The target is an SDR family NAD(P)-dependent oxidoreductase from the Terrabacteria group.

Target sequence: MMIPQRQGLIVNISYWAGQKYMNNIMYGVSKCATDRLAKDMAHELREYGVTAVSLYPGLVRTERVLEVAEWFDMSNAESPEFTGLAIAALAADSHRLEKSGQVLVAADLALAYGFDDIDGRRVRPLTLETA

Starting minibinder sequence: SDRDVLSESRNGDVEAVIYEEDGKTYLYIRNEEYGEEIPFPLEPGDYDVEVYALDEDTFTIIIRPR

Structure prediction before any mutation:
Amino acid sequence: MMIPQRQGLIVNISYWAGQKYMNNIMYGVSKCATDRLAKDMAHELREYGVTAVSLYPGLVRTERVLEVAEWFDMSNAESPEFTGLAIAALAADSHRLEKSGQVLVAADLALAYGFDDIDGRRVRPLTLETA
Amino acid sequence: SDRDVLSESRNGDVEAVIYEEDGKTYLYIRNEEYGEEIPFPLEPGDYDVEVYALDEDTFTIIIRPR
């Protein structure tokens, strides 16, 4: 019996600024380019079984965000570790090639794979409208 | 009890490590601005990991089984 081969995984960390104006011009341009990079890598690497995705975290509880937390709705914020949980779940998914080239939302992956944030919180995915 | 580092990569503020401990394989990813490192289980095996970072918010993680 042959164990299914799982090839490489490339995850680009991006954000909603790739799809609408947020922050400043160069921030949006860099995120848009990051999304495109995953799409084009997926095109070139699919024949080798390599998955390439662009991954959007939500609002992440970084030191920087925590310093100005009163300016944000923190009820749905993610731990810094939550993005890593999504990457690990992708790495463990033997069908991940079906996601190659896509923009993926970390909280959507959490719902699909069935994991919560490290504090037990069920994070609700952002959308283009709610980001 | 001792971890055996299989692969590691650091670029800018981002570090990724794949290691073995007690017969199990783990990945952790640390951004220096983020909090604690929490290992994430992977299927057992040998891996290479690479990180390429534009900045603390924009980076690429590459995970390859050997």
């Amino acid at each position: 019996m042959m164990i299914p081969q799982r090839q490489g995984l490339i995850v680009n960390i991006s954000y909603w600024a790739g799809q609408k104006y947020m922050n400043n011009i160069m921030y949006g341009v860099s995120k848009c380019a990051t999304d495109r990079l995953a799409k084009d890598m997926a095109h070139e690497l699919r024949e080798y079984g390599v998955t390439a995705v662009s991954l959007y975290p939500g609002l992440v509880r970084t030191e920087r965000v925590l310093e100005v937390a009163e300016w944000f709705d923190m009820s749905n914020a993610e731990s810094p570790e939550f993005t890593g949980l999504a990457i690990a779940a992708l790495a463990a998914d033997s069908h991940r090639l079906e996601k190659s080239g896509q923009v993926l939302v970390a909280a959507d992956l959490a719902l699909a794979y069935g994991f919560d944030d490290i504090d037990g919180r069920r994070v609700r995915p952002l959308t283009l409208e709610t980001a | 009890s001792d971890r055996d580092v299989l692969s590691e990569s650091r670029n800018g503020d981002v570090e990724a490590v794949i290691y073995e401990e007690d017969g199990k394989t783990y990945l952790y990813i640390r951004n220096e601005e983020y909090g604690e490192e929490i290992p994430f289980p992977l299927e057992p095996g040998d891996y290479d990991v690479e990180v390429y970072a534009l900045d603390e918010d924009t980076f690429t993680i590459i995970i390859r089984p050997r």

Every structure and every verdict on binding here comes from computation, not measurement.

## Mutant 1: position 7

Binder S7, in the first strand, has no lasting contact with the target. What does S to E at position 7 do to the starting design, our first reference?

Prediction: The mutant underperforms in silico. E7 finds no partner either, but the binder repositions, losing contacts with target R64, P80 and E81. The effect appears indirect.

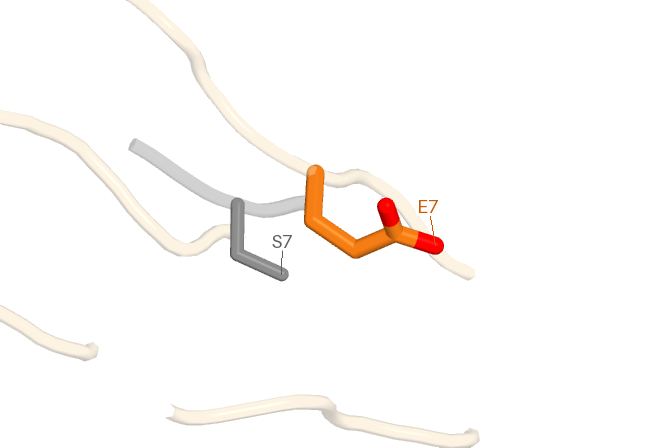
S to E at position 7, with the old binder overlaid on the new pose, the old side chain gray and the new orange; target residues, blue in close-ups, are too distant to appear. These views use one predicted model apiece and draw its polar contacts as dashes; the text follows the consensus of the predictions, so the two can differ.

## Mutant 2: positions 43 and 60

Binder loop residue E43 grazes target A92, while T60, in the binder's fifth strand, hydrogen-bonds to target N12. What follows from E to L at position 43 with T to A at position 60?

Prediction: Predicted affinity is far lower. The binder cannot be placed reliably, so its new contacts are unknown. Alanine lacks threonine's hydroxyl, a plausible cost, but either mutation could be responsible.

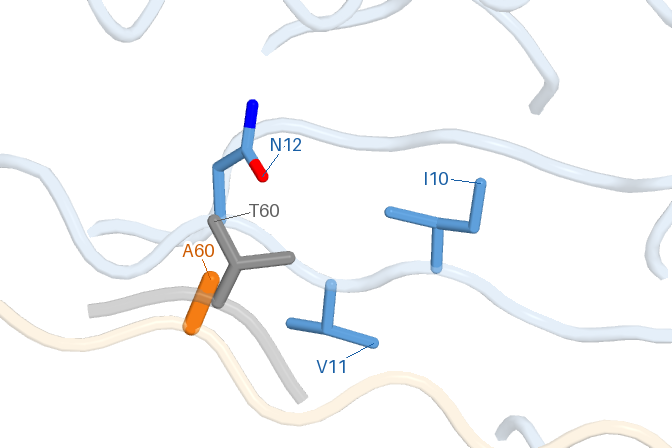
T to A at position 60, overlaid on the earlier pose beside target I10, V11 and N12.

## Mutant 3: positions 42 and 56

In the binder's loops, L42 rests against target A88 and E56 forms a salt bridge with target R64. How do L to E at position 42 and E to L at position 56 fare?

Prediction: The calculation strongly disfavors the pair and yields no trustworthy placement. Putting a charge beside a nonpolar patch and removing a salt bridge could both contribute.

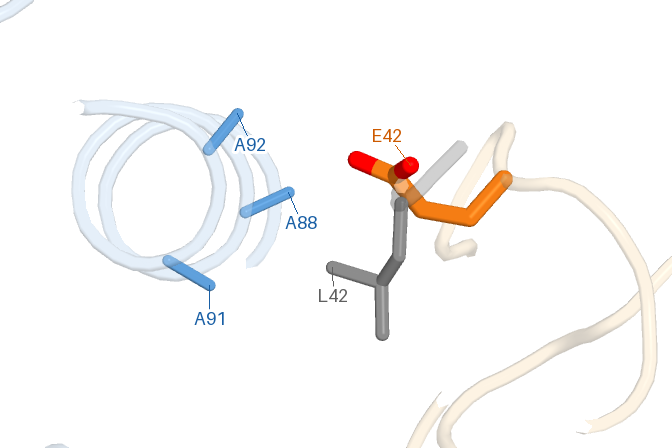
L to E at position 42, with target A88, A91 and A92.

## Mutant 4: position 34

Binder loop residue Y34 lies against target T62 and P80. What happens with Y to M at position 34?

Prediction: Predicted affinity is about unchanged, and the reference stays. M34 only brushes target P80 and E81. Binder E33 loses its salt bridge to target R64, and binder T58 its contact with target T34. The aromatic ring seems dispensable.

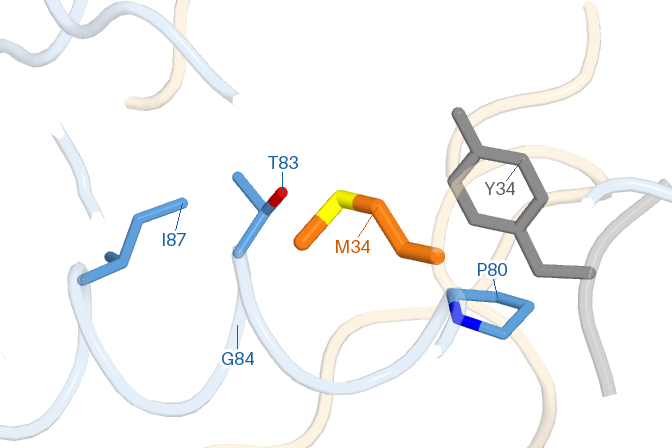
Y to M at position 34, with the old binder overlaid on the new pose near target P80, T83, G84 and I87.

## Mutant 5: position 34

The reference still has Y34 against target T62 and P80. What about Y to D at position 34?

Prediction: Predicted affinity is much higher, and this mutant becomes the reference. D34 has no stable target contact, but binder L27 and I29 now meet target A88 and G84, and binder E32 hydrogen-bonds to the backbone of target E63. Binder E33 loses its salt bridge, and binder F40 leaves target E81 and G84. Aspartate prefers water more than tyrosine or methionine does, which may let the loop and its neighbors settle differently.

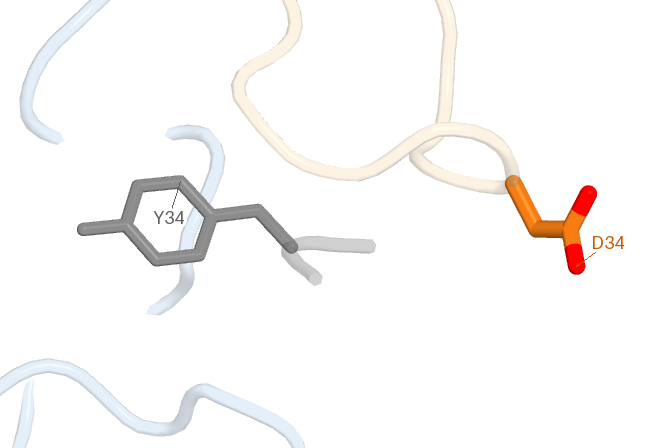
Y to D at position 34, with the old binder overlaid on the new pose and no target residue near enough to draw.

## Mutant 6: positions 63 and 65

In the binder's fifth strand, I63 shares a backbone hydrogen bond with target L9, and P65 touches target Q7. What comes of I to N at position 63 with P to R at position 65?

Prediction: This mutant underperforms badly in silico. N63 merely skims target G8 and L9, and R65 target Q5 and R6. The binder moves, also losing contacts with target I10, E63 and R64. Asparagine suits strands less than isoleucine does and may loosen the pairing, though the arginine could share the blame.

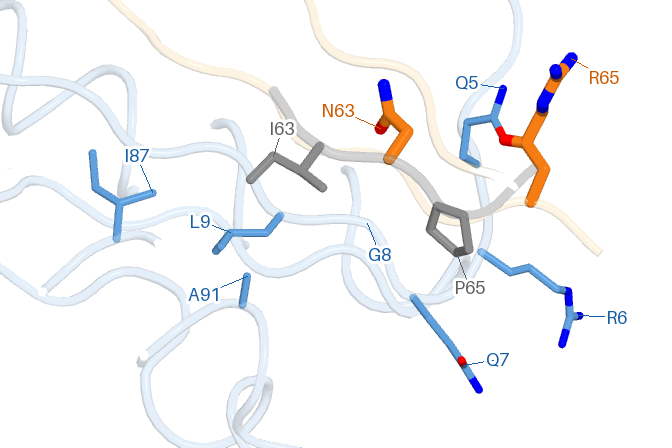
I to N at position 63 and P to R at position 65, with target Q5 through L9, I87 and A91.

## Mutant 7: positions 31 and 40

In the binder's loops, N31 grazes target P80 and F40 sits against target A88 and A89. How does N to D at position 31 with F to M at position 40 compare?

Prediction: The calculation disfavors it. D31 has no persistent partner, and M40 contacts target L85 and A88. Binder D57 gains a hydrogen bond to target Y27 and a salt bridge to target K31, while binder L42 leaves target A92. The polar gains may not offset the altered packing.

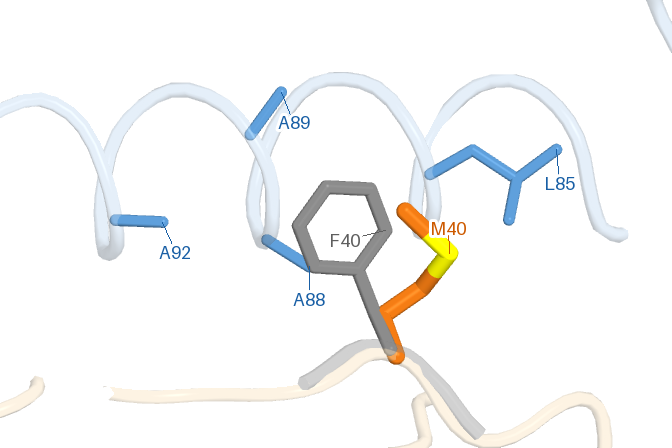
F to M at position 40, with target L85, A88, A89 and A92.

## Mutant 8: positions 60 and 64

Binder T60 hydrogen-bonds to target N12, and binder R64, on the same strand, lightly touches target Q7 and G8. What do T to L at position 60 and R to Q at position 64 bring?

Prediction: Predicted affinity is lower. L60 leans on target I10, Q64 brushes target G8, and binder E32 sits near the similarly charged target E63. Leucine's side chain cannot hydrogen-bond to target N12, which may be part of the cost.

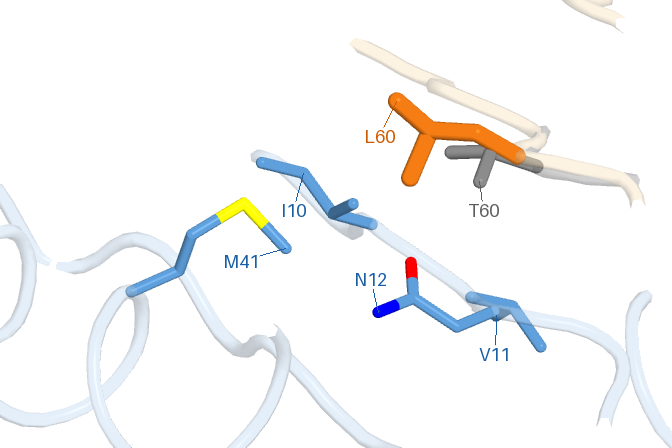
T to L at position 60, with target I10, V11, N12 and M41.

## Mutant 9: positions 35 and 60

Binder loop residue G35 just reaches target E81, and binder T60 bonds to target N12. What is the effect of G to K at position 35 with T to S at position 60?

Prediction: The pair underperforms in silico. S60 keeps the hydrogen bond and K35 meets target P80, but binder E32 and L42 lose target P80 and A92, respectively. Glycine's flexibility or threonine's strand-favoring branch may be missed.

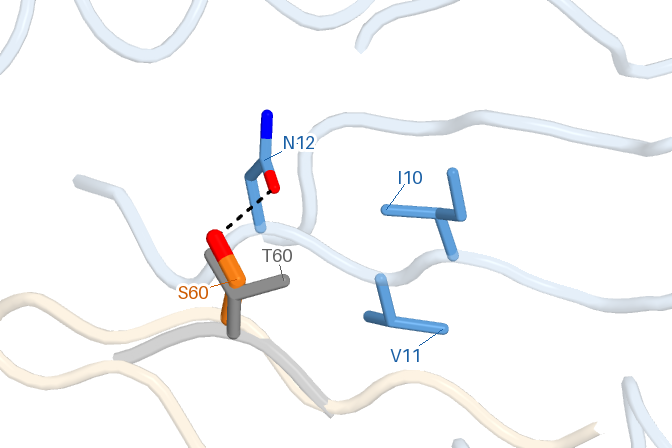
T to S at position 60, with target I10, V11 and N12.

## Mutant 10: position 38

Binder loop residue I38 nestles against target E81, L85 and I118. Does I to L at position 38 matter?

Prediction: Predicted affinity is lower. L38 retains target E81 and I118 but loses L85. The two side chains are equal in size, so shape probably accounts for the difference.

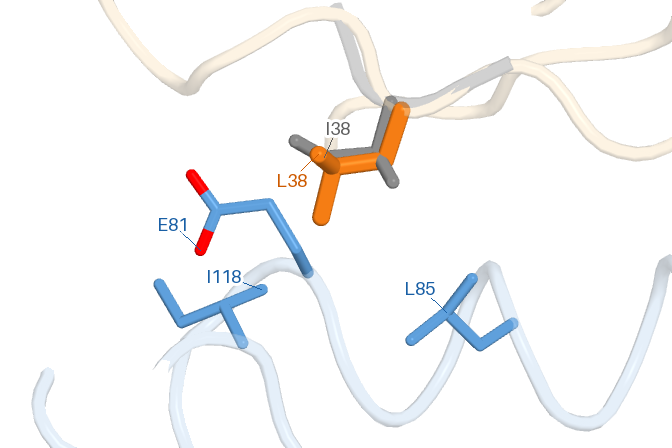
I to L at position 38, with target E81, L85 and I118.

## Mutant 11: positions 25 and 40

Binder T25, in the third strand, has no regular target partner, while binder F40 contacts target A88 and A89. How do T to I at position 25 and F to M at position 40 perform?

Prediction: They are heavily disfavored by the calculation. I25 remains off the interface, and M40 meets target L85 and A88, as in mutant 7. These contacts do not explain the larger drop.

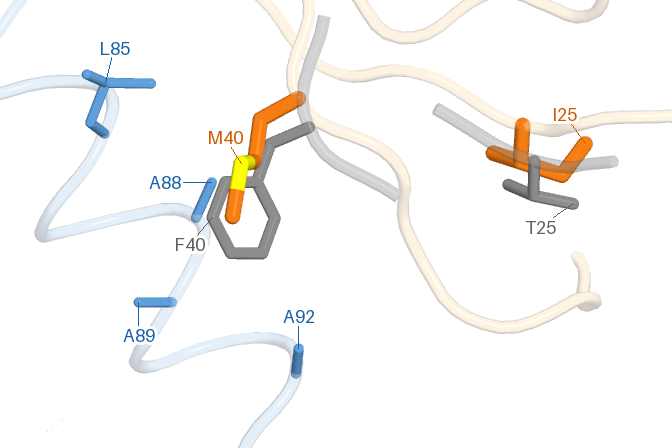
F to M at position 40 and T to I at position 25, with target L85, A88, A89 and A92.

## Mutant 12: positions 35 and 62

Binder G35 skims target E81, and I62, in the binder's fifth strand, rests on target I10. What results from G to H at position 35 with I to F at position 62?

Prediction: Predicted affinity is much lower. H35 contacts target P80, and F62 spans target L9 and I10. As in mutant 9, binder E32 and L42 lose target P80 and A92. A side chain at position 35 may displace its neighbors, though neither mutant tests this alone.

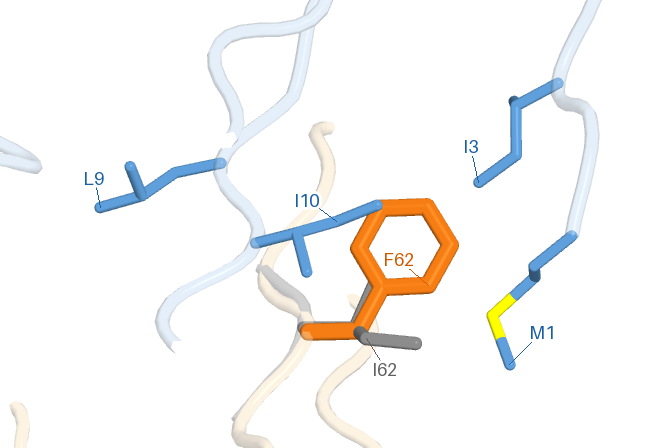
I to F at position 62, with target M1, I3, L9 and I10.

## Mutant 13: positions 40 and 61

Binder F40 touches target A88 and A89. In the fifth strand, binder I61 pairs with the backbone of target V11 and contacts target I87. What happens with F to T at position 40 and I to L at position 61?

Prediction: The mutant outperforms in silico and becomes the reference. T40 lies against target G84 and L85, while L61 preserves both of isoleucine's interactions. Binder L42 and E43 gain target A88 and A92, as binder L27 and I29 lose contacts on that helix. The smaller threonine may let its loop fit more closely, but its share cannot be separated from leucine's.

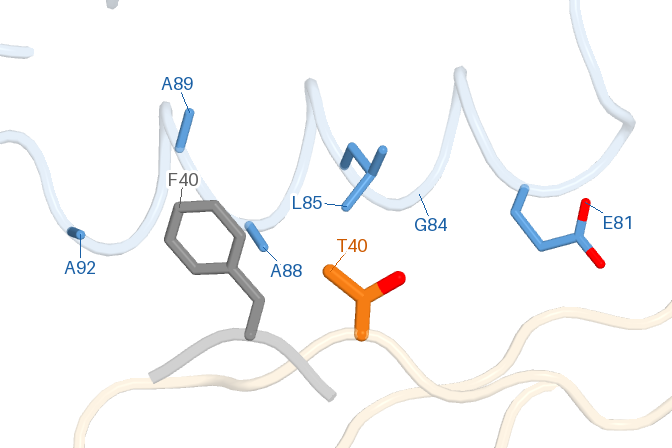
F to T at position 40, with target E81, G84, L85, A88, A89 and A92.

## Mutant 14: positions 38 and 41

Binder I38 now contacts target E81, and binder loop residue P41 grazes target A88. How does I to F at position 38 with P to E at position 41 fare?

Prediction: The calculation favors the pair, and both mutations join the reference. F38 covers target P80 and E81, while E41 still only grazes target A88. Binder T40 gains contact with target E81 and a hydrogen bond to the backbone of target G84, though binder E32 loses its bond to target E63. The broad ring, a loop freed of proline, or both may improve the fit.

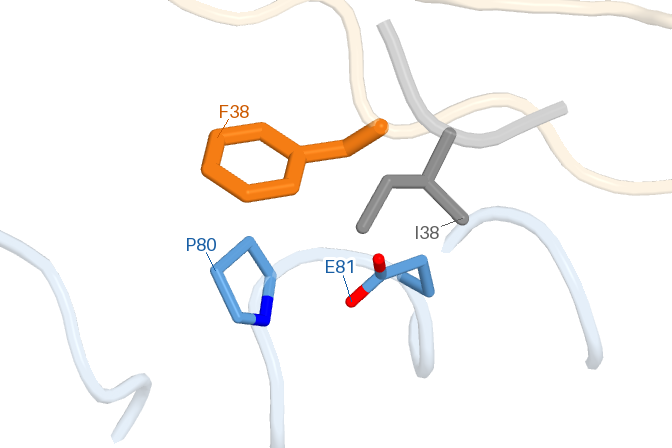
I to F at position 38, with target P80 and E81.

## Mutant 15: positions 43 and 54

Binder E43 rests against target A92, and L54, in the binder's fourth strand, brushes target T34. What follows from E to Y at position 43 with L to K at position 54?

Prediction: The mutant underperforms by a wide margin in silico. Y43 has no lasting target contact, while K54 hydrogen-bonds to target S30. Binder F38 loses target P80, and binder T40 trades its target E81 contact and G84 hydrogen bond for contact with A88. Disturbing this loop probably outweighs the new bond.

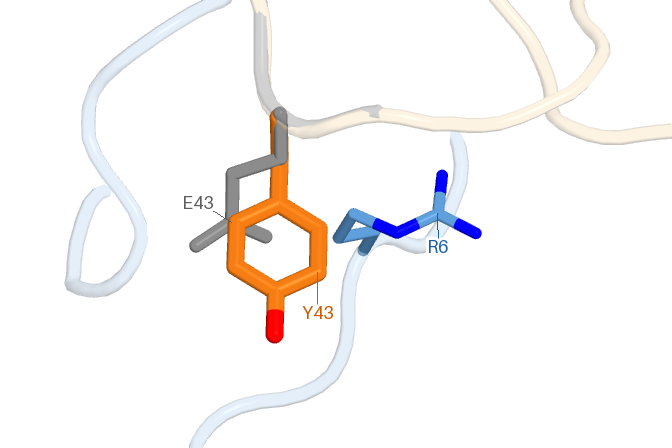
E to Y at position 43, with the old binder overlaid on the new pose and target R6 drawn.

## Mutant 16: positions 4 and 58

Binder D4, in the first strand, has no consistent target contact. Binder T58, in the fifth, hydrogen-bonds to target K31 and sits against target K31 and T34. What do D to E at position 4 and T to S at position 58 do?

Prediction: Predicted affinity is lower. E4 stays off the interface, and S58 keeps only the hydrogen bond. Binder D57 loses its backbone bond to target K31, and binder T60 its packing against target N12. The missing methyl may matter in this combination, but an indirect effect of E4 is also possible.

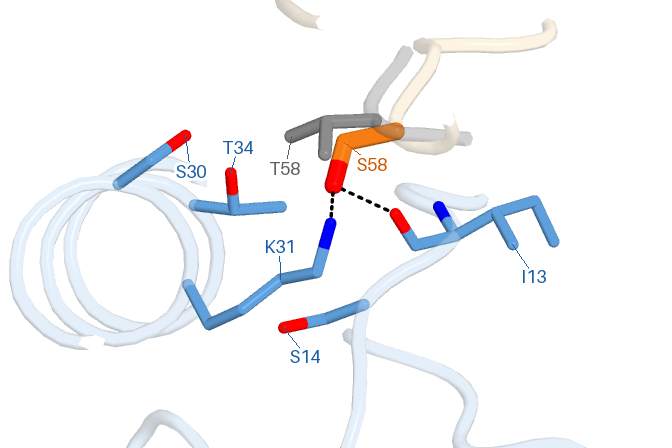
T to S at position 58, with target I13, S14, S30, K31 and T34.

## Mutant 17: positions 58 and 64

Binder T58 engages target K31 and T34, while binder R64 just reaches target G8. What about T to S at position 58 with R to M at position 64?

Prediction: The calculation finds little difference, so the reference stays. S58 hydrogen-bonds to target K31, T34 and the I13 backbone, and M64 settles against target G8. Binder E56 gains contacts with target Y27, S30 and K31, while binder D57 and T60 suffer the same losses as in mutant 16. Gains and losses seem to cancel.

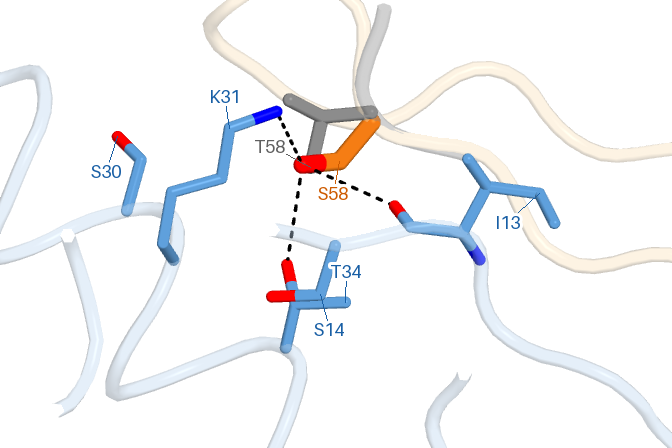
T to S at position 58, shown among target I13, S14, S30, K31 and T34.

## The resulting design

Mutant 14 is the best overall, with far higher predicted affinity than the start and a confidently modelled interface. It carries Y to D at position 34, I to F at 38, F to T at 40, P to E at 41 and I to L at 61.

Final sequence: SDRDVLSESRNGDVEAVIYEEDGKTYLYIRNEEDGEEFPTELEPGDYDVEVYALDEDTFTLIIRPR

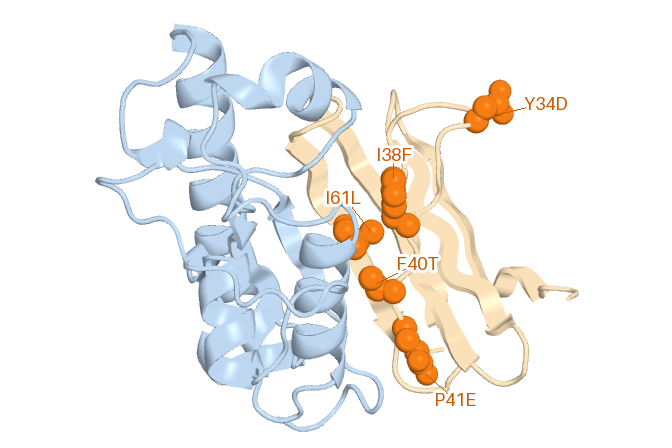
The final complex, with the target pale blue, the binder pale orange and side chains that differ from the start as orange spheres.

## What this target wants

The predictions favor a binder strand whose F59, L61 and I63 pair backbone to backbone with target I13, V11 and L9. They favor nonpolar side chains at binder positions 61 to 63, and small hydroxyl-bearing ones at 58 and 60 for target K31 and N12. Threonine is the safer choice at both, though serine at 58 is tolerated in one combination.

They also favor a binder loop fitted along target P80 to A92, with an aromatic ring at 38, threonine at 40, leucine at 42 and glutamate at 43. These preferences, like those in the strand, rest mostly on paired mutations. The only gain isolated to one mutation is aspartate at binder position 34, which itself makes no stable target contact.

The calculation disfavors binder glutamate at 7 and leucine at 38, along with combinations that replace G35, put methionine at 40, charge position 42, place a bulky uncharged residue at 43 or make 63 polar. In these predictions, a new contact is seldom worth disturbing the strand pairing or the loop's fit against the helix.